Tuning a minibinder against a ribonuclease P protein

The starting design is a largely helical minibinder of 78 residues, and the model cannot say with any assurance where it sits on its target. That target is the protein component of ribonuclease P from a Bacillota bacterium. All structures and outcomes described here are computed predictions, and none has been checked in the laboratory.

Target sequence: MRKEERLTKRADFSAVYQNGKSLADRYLVLYYFPRPIEGVKVGISVSRKVAGSVGRNRLKRLVREAWRAQSHRVISGYHLIVIVRVAGRNATYAQIVRSLEKLTKKAGLFCNESIIS

Starting binder sequence: QPTPMEHTFAQYKVLAEQNGGNIKAAVEEARKLSAFRKMVAFAKKNPEKFKEAVERLQKKYKGKDAEDFVKFLDLLVQ

Backbone model:
Amino acid sequence: MRKEERLTKRADFSAVYQNGKSLADRYLVLYYFPRPIEGVKVGISVSRKVAGSVGRNRLKRLVREAWRAQSHRVISGYHLIVIVRVAGRNATYAQIVRSLEKLTKKAGLFCNESIIS
Amino acid sequence: QPTPMEHTFAQYKVLAEQNGGNIKAAVEEARKLSAFRKMVAFAKKNPEKFKEAVERLQKKYKGKDAEDFVKFLDLLVQ
Repeated sequence: MRKEERLTKRADFSAVYQNGKSLADRYLVLYYFPRPIEGVKVGISVSRKVAGSVGRNRLKRLVREAWRAQSHRVISGYHLIVIVRVAGRNATYAQIVRSLEKLTKKAGLFCNESIIS
Repeated sequence: QPTPMEHTFAQYKVLAEQNGGNIKAAVEEARKLSAFRKMVAFAKKNPEKFKEAVERLQKKYKGKDAEDFVKFLDLLVQ
């Protein structure tokens, strides 16, 4: 995941949590909030309830790589937050990819979801 | 699932708020963004389909925000 794609500011996280919509499956929660920006910014959150420091870093790496695999298909103009749930603590890369793709598709954030794009 | 028109409507509302409700200022800012440029290109190539999408949005969403969005689209696409 590129540096410019990272959501880093505390205020931006708060705005997404306060004003955005969310979808969830077993492994992940996806928050999404429209912004008049070019591209997409993504934050990743893994609670201490999910894993220790090493496990949280592993899960963040998996989410970053899963995002990288789909990012070329995602519409411009959003801030996103991906939260790894407790059930996702031992998720494989393949499971994270499928989860993230499913949630992103359900949110309607892929360019190929409509004829009118 | 929301349509591309509904996504741009959601983004428009944020853009309009940032510009104090000034539709012309929102149009100027939107022209810099690829999502709106793609919509303009689609509208010019497919005017009847674009009109149908606007009509669907107007049936689903009522009020000043939707009315202002239609005015915004008229200026943006002209």

Each variant is made from the best design so far and compared with it. Mutations are always in the binder.

The first variant has tryptophan in place of Gln11 in helix 1 and leucine in place of Val27 in helix 2, and is predicted to bind worse. Both add nonpolar bulk, but with no reliable placement before or after, there are no contacts to explain the decline. The starting design stays.

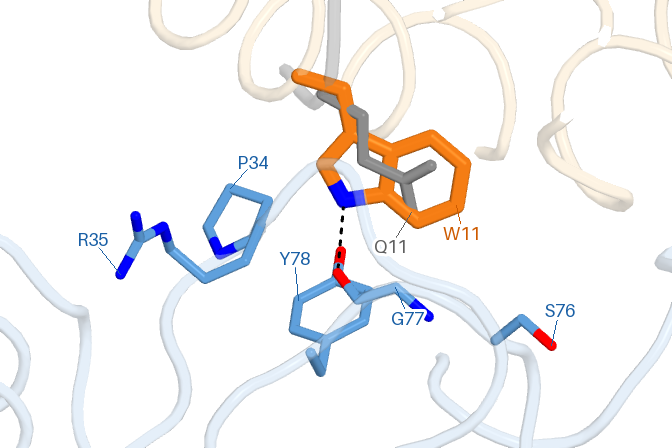
Tryptophan in place of binder Gln11 near target Pro34, Arg35 and Ser76 to Tyr78, with the old side chain gray, the new one orange and target residues blue. These views use one predicted model apiece and draw its polar contacts as dashes; the discussion ignores those that don't recur across predictions.

Threonine in place of Pro4, in helix 1, is predicted to be tolerated, with essentially no change. The binder still has no settled position. Exchanging proline's rigid ring for a small polar side chain seems to offer little, and the mutation is not kept.

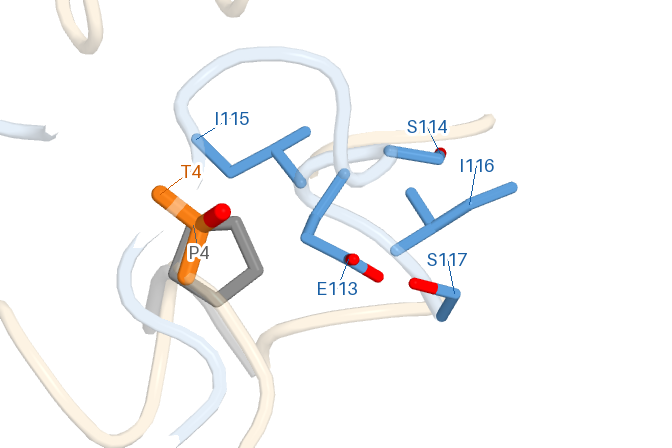
Threonine in place of binder Pro4, with target residues Glu113 to Ser117.

Glutamate in place of Lys32 in helix 2, together with tyrosine in place of Phe42 in helix 3, underperforms in silico. One reverses a charge and the other adds a hydroxyl to an aromatic ring. The placement remains uncertain, so the cause is unclear, and both are dropped.

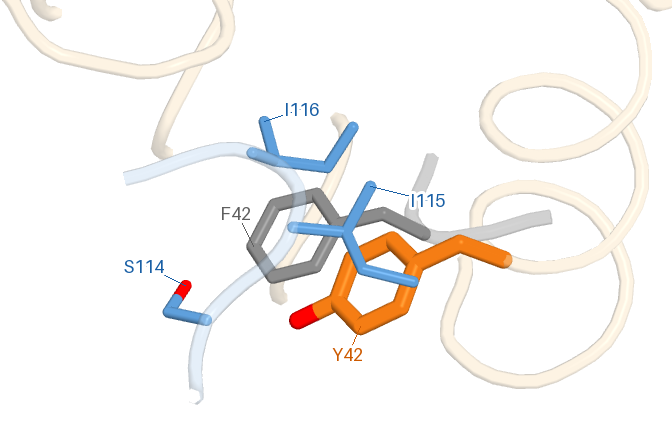
Tyrosine in place of binder Phe42, with target Ser114, Ile115 and Ile116.

Isoleucine in place of Leu33, in the loop between helices 2 and 3, is predicted to weaken binding. The two side chains are equal in size but branch at different points, so shape may matter here, though no dependable contacts show how. Leucine stays.

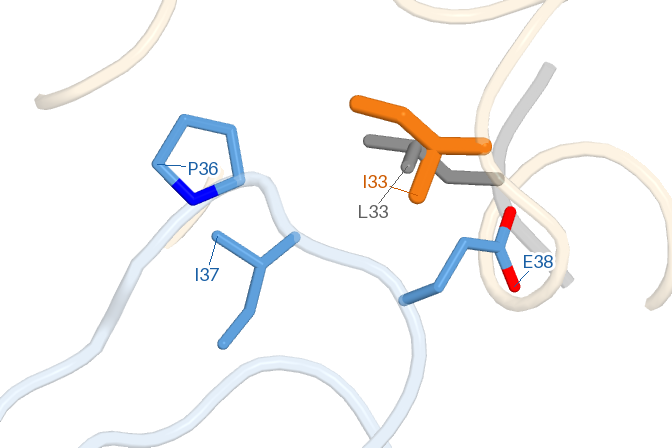
Isoleucine in place of binder Leu33, with target Pro36, Ile37 and Glu38.

With valine in place of His7 in helix 1 and tyrosine in place of Ser34 in helix 3, the design is less likely to bind, by the model. Valine's side chain cannot form hydrogen bonds as histidine's can, and tyrosine needs much more room than serine. Without a defined interface neither can be singled out, and the starting design remains the best so far.

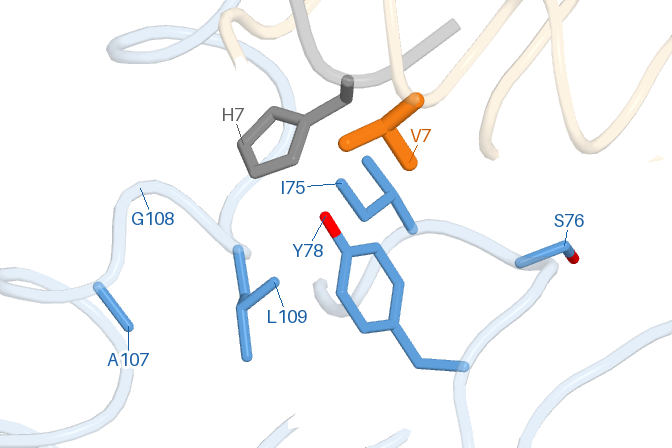
Valine in place of binder His7, with target Ile75, Ser76, Tyr78 and Ala107 to Leu109.

Leucine in place of Pro4 is predicted to strengthen binding. The binder now takes up a definite position, with Leu4 resting against target Ile116, near the end of the target chain. Threonine also removed the proline and gained nothing, so the benefit probably comes from a larger nonpolar side chain meeting a nonpolar partner. Leu4 is carried forward.

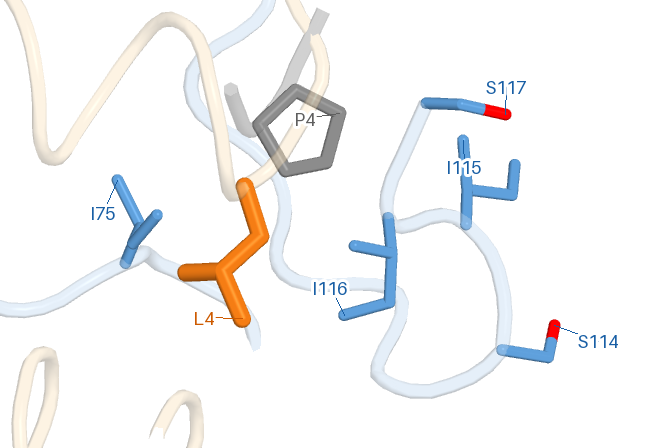
Leucine in place of binder Pro4, with target Ile75 and Ser114 to Ser117.

Phenylalanine in place of Leu15 in helix 1, combined with leucine in place of Lys32, is predicted to be severely damaging. Beforehand, Leu15 lies against target Pro36 and Lys32 just grazes target Glu38. Afterward, the model can no longer place the binder reliably. A rigid aromatic ring may fit poorly where leucine meets the proline, although the lost positive charge could also contribute. Neither mutation is kept.

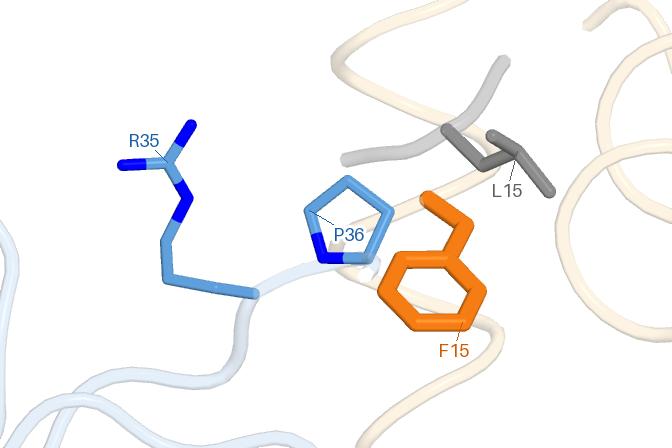
Phenylalanine in place of binder Leu15, with target Arg35 and Pro36.

A variant with lysine in place of Thr3, in the loop leading into helix 1, is predicted to bind worse. Thr3 nestles against target Ile115, Ile116 and Ser117 and forms a hydrogen bond to the backbone of Ile116. With lysine, the binder's position becomes uncertain. A compact side chain seems to suit this close approach better than a long charged one, and threonine stays.

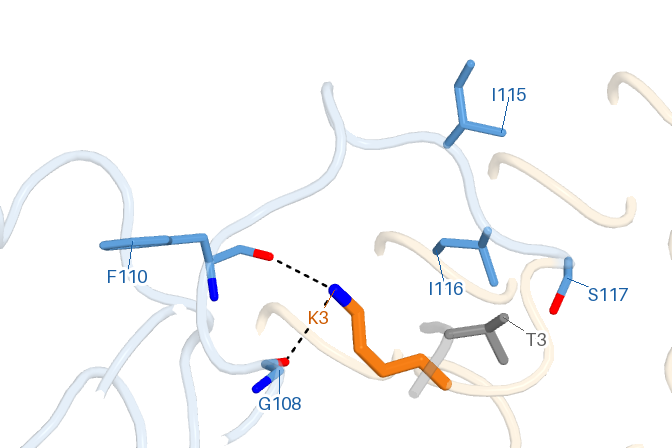
Lysine in place of binder Thr3, with target Gly108, Phe110 and Ile115 to Ser117.

Glutamine in place of Leu15 and tryptophan in place of Gln18, both in helix 1, are together predicted to weaken binding sharply. Leu15 covers target Pro36, while Gln18 only brushes target Arg35 and Pro36, and the mutated binder has no clear placement. Both variants that replace Leu15 fare badly, which suggests that leucine suits the nonpolar proline ring. Each carries a second mutation, however, so this remains an inference. The pair is discarded.

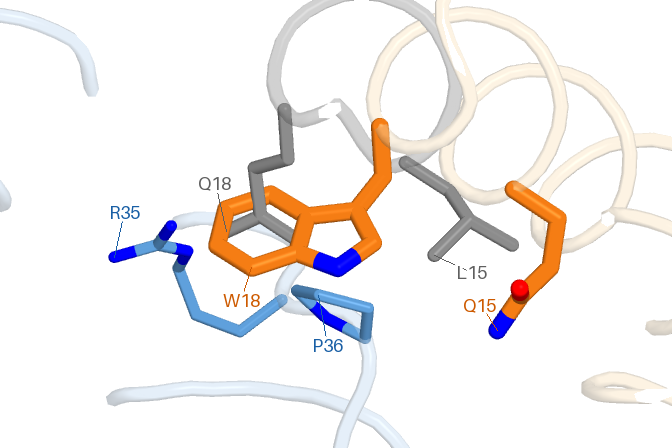
Tryptophan in place of binder Gln18 and glutamine in place of Leu15, with target Arg35 and Pro36.

Valine in place of Met5 in helix 1, along with histidine in place of Leu33, underperforms by a wide margin in silico. In the best design so far, Met5 leans on target Ile116 and Leu33 on target Pro36 and Ile37. The variant loses its defined position. Valine has a shorter reach and histidine is more polar, so either could spoil a hydrophobic contact. Both are set aside.

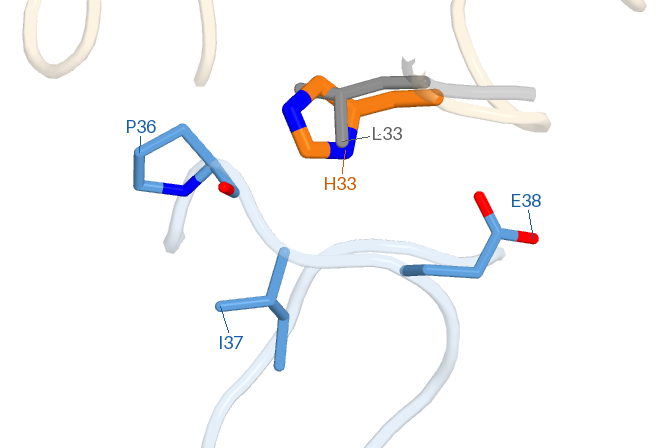
Histidine in place of binder Leu33, with target Pro36, Ile37 and Glu38.

With isoleucine in place of Ala26 in helix 2 and asparagine in place of Ala35 in helix 3, the design is predicted to bind far better. Ala35 hardly reaches target Ser76, whereas Asn35 forms a hydrogen bond to its backbone. Binder Gln11 also gains a hydrogen bond to the backbone of target Gly77. Loops often leave backbone groups free to pair, and amide side chains are good partners for them.

Position 26 has no consistent contact with the target as either residue. Isoleucine might help through the binder's own fold, but the two contributions cannot be separated. Both mutations join Leu4 in the best design so far.

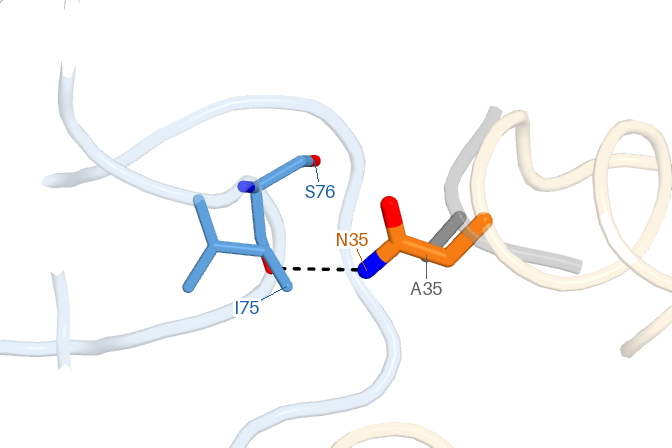
Asparagine in place of binder Ala35, with target Ile75 and Ser76.

Glutamine in place of Leu4, paired with arginine in place of Lys38 in helix 3, makes the design much less likely to bind, by the model. Leu4 by now rests on target Ile115. Glutamine keeps that contact and adds hydrogen bonds to the backbones of target Gly108 and Phe110, while Arg38 skims target Ser76, Cys111 and Ile115 where lysine made no lasting contact.

Other binder residues shift too. Pro2 moves from target Gly108 to Ala107, His7 gains contacts with both, and Gln11 no longer lies snugly against target Gly77. The loss may reflect this rearrangement or the cost of burying polar groups, but extra hydrogen bonds evidently do not guarantee a better prediction. Neither mutation is retained.

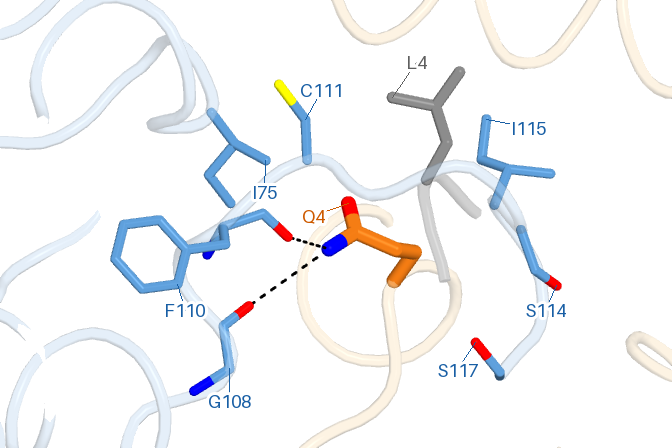
Glutamine in place of binder Leu4, with target residues including Gly108, Phe110 and Ile115.

Serine in place of Gln1, at the binder's tip, and proline in place of Lys32 leave predicted binding about the same. Gln1's hydrogen bond to the backbone of target Phe110 gives way to a faint contact between serine and target Gly108. Position 32 only grazes target Glu38 either way. Neither original side chain appears essential, but the best design so far is unchanged.

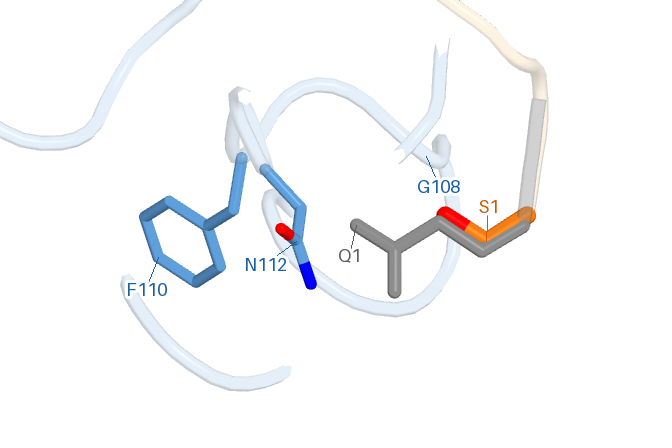
Serine in place of binder Gln1, with target Gly108, Phe110 and Asn112.

Asparagine in place of Gln11 with proline in place of Asn35 is predicted to be highly damaging. Gln11 sits against target Gly77 and bonds to the backbones of Ser76 and Gly77, and Asn35 also bonds to the Ser76 backbone. With both replaced, the binder has no dependable position. The shorter amide may fall short of the loop, while proline cannot donate a hydrogen bond and may disturb helix 3. Gln11 and Asn35 stay.

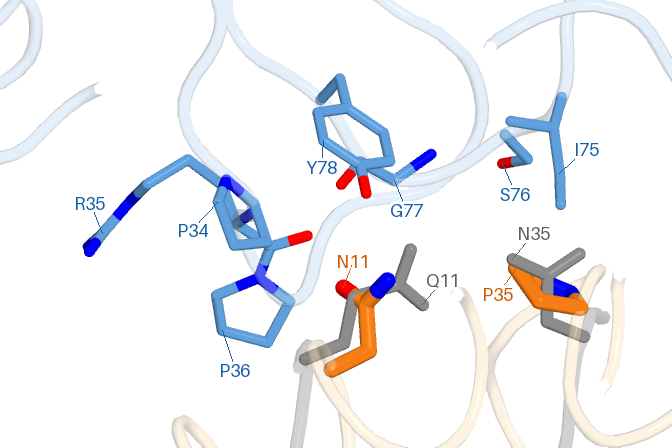
Asparagine in place of binder Gln11 and proline in place of Asn35, with target Pro34 to Pro36 and Ile75 to Tyr78.

Leucine in place of Met5 and methionine in place of Ala10, both in helix 1, are predicted to be tolerated, with no clear gain or loss. Position 5 keeps a marginal contact with target Ile115, and position 10 still meets target Pro34. Binder Gln11 lets go of target Ser76 and Gly77 and bonds to the backbone of target Arg35 instead, which suggests that it can change partners at little cost. The mutations are not carried forward.

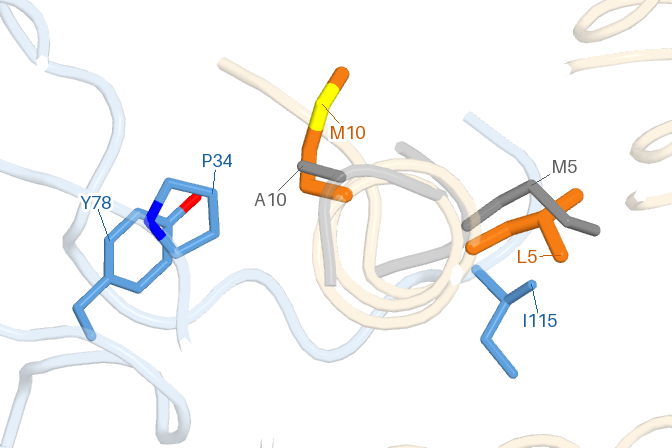
Methionine in place of binder Ala10 and leucine in place of Met5, with target Pro34, Tyr78 and Ile115.

A variant with isoleucine in place of Val14 and glutamate in place of Gln18, both in helix 1, outperforms the best design so far in silico. Ile14 keeps valine's contact with target Pro36 and, being one carbon larger, also reaches target Phe33. Glu18 replaces a glancing contact with target Arg35 and Pro36 by a salt bridge to Arg35. Wider hydrophobic coverage and complementary charge are both plausible causes, and neither is tested alone. Both mutations are kept.

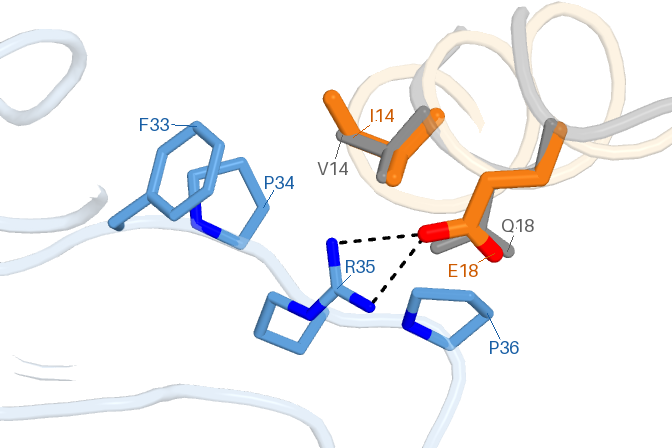
Isoleucine in place of binder Val14 and glutamate in place of Gln18, with target Phe33, Pro34, Arg35 and Pro36.

The best design overall differs from the start by carrying Leu4, Ile14, Glu18, Ile26 and Asn35. It is predicted to bind far better than the starting design, and the model is confident of its interface.

Final binder sequence: QPTLMEHTFAQYKILAEENGGNIKAIVEEARKLSNFRKMVAFAKKNPEKFKEAVERLQKKYKGKDAEDFVKFLDLLVQ

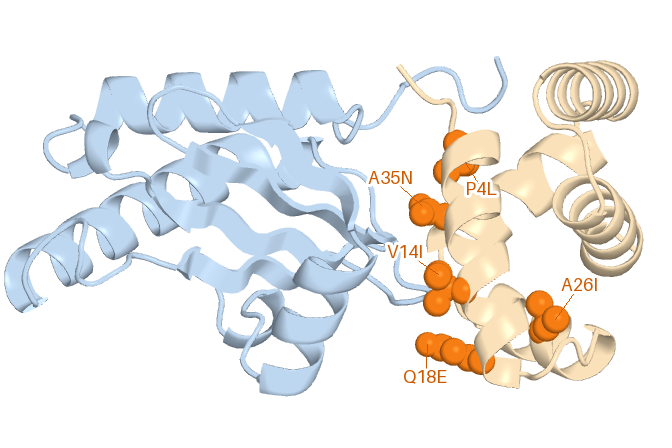
The whole final complex, with the target pale blue, the binder pale orange and the side chains that differ from the start as orange spheres.

The predictions favor a binder that engages three neighboring parts of this target. At the target's tail, around Ile115 and Ile116, they favor nonpolar leucine at binder position 4, the only mutation to bring a predicted gain on its own, beside compact threonine at position 3. Binder Phe42 and Ala53 also lie against target Ile116, and binder Arg56 forms a hydrogen bond to target Ser117.

Along target Phe33 to Glu38, the favored design surrounds Pro36 with aliphatic side chains from binder Ile14, Leu15 and Leu33, and sets an acidic residue at binder position 18 opposite target Arg35. Binder Ser34 forms hydrogen bonds to target Glu38. At target Ile75 to Tyr78, the favored partners are polar: the amides of binder Gln11 and Asn35 for the loop backbone, and binder His7 for target Tyr78.

The predictions argue against lysine at binder position 3 and even a close substitute such as isoleucine at position 33. With less certainty, because the mutations come in pairs, they also discourage aromatic or polar replacements for Leu15, glutamine at position 4, and shortening Gln11 while putting proline at position 35. Positions 1 and 10 appear more forgiving. Overall, the model prefers well-fitted aliphatic side chains on the target's prolines and isoleucines, with hydrogen bonds and a matching charge alongside them.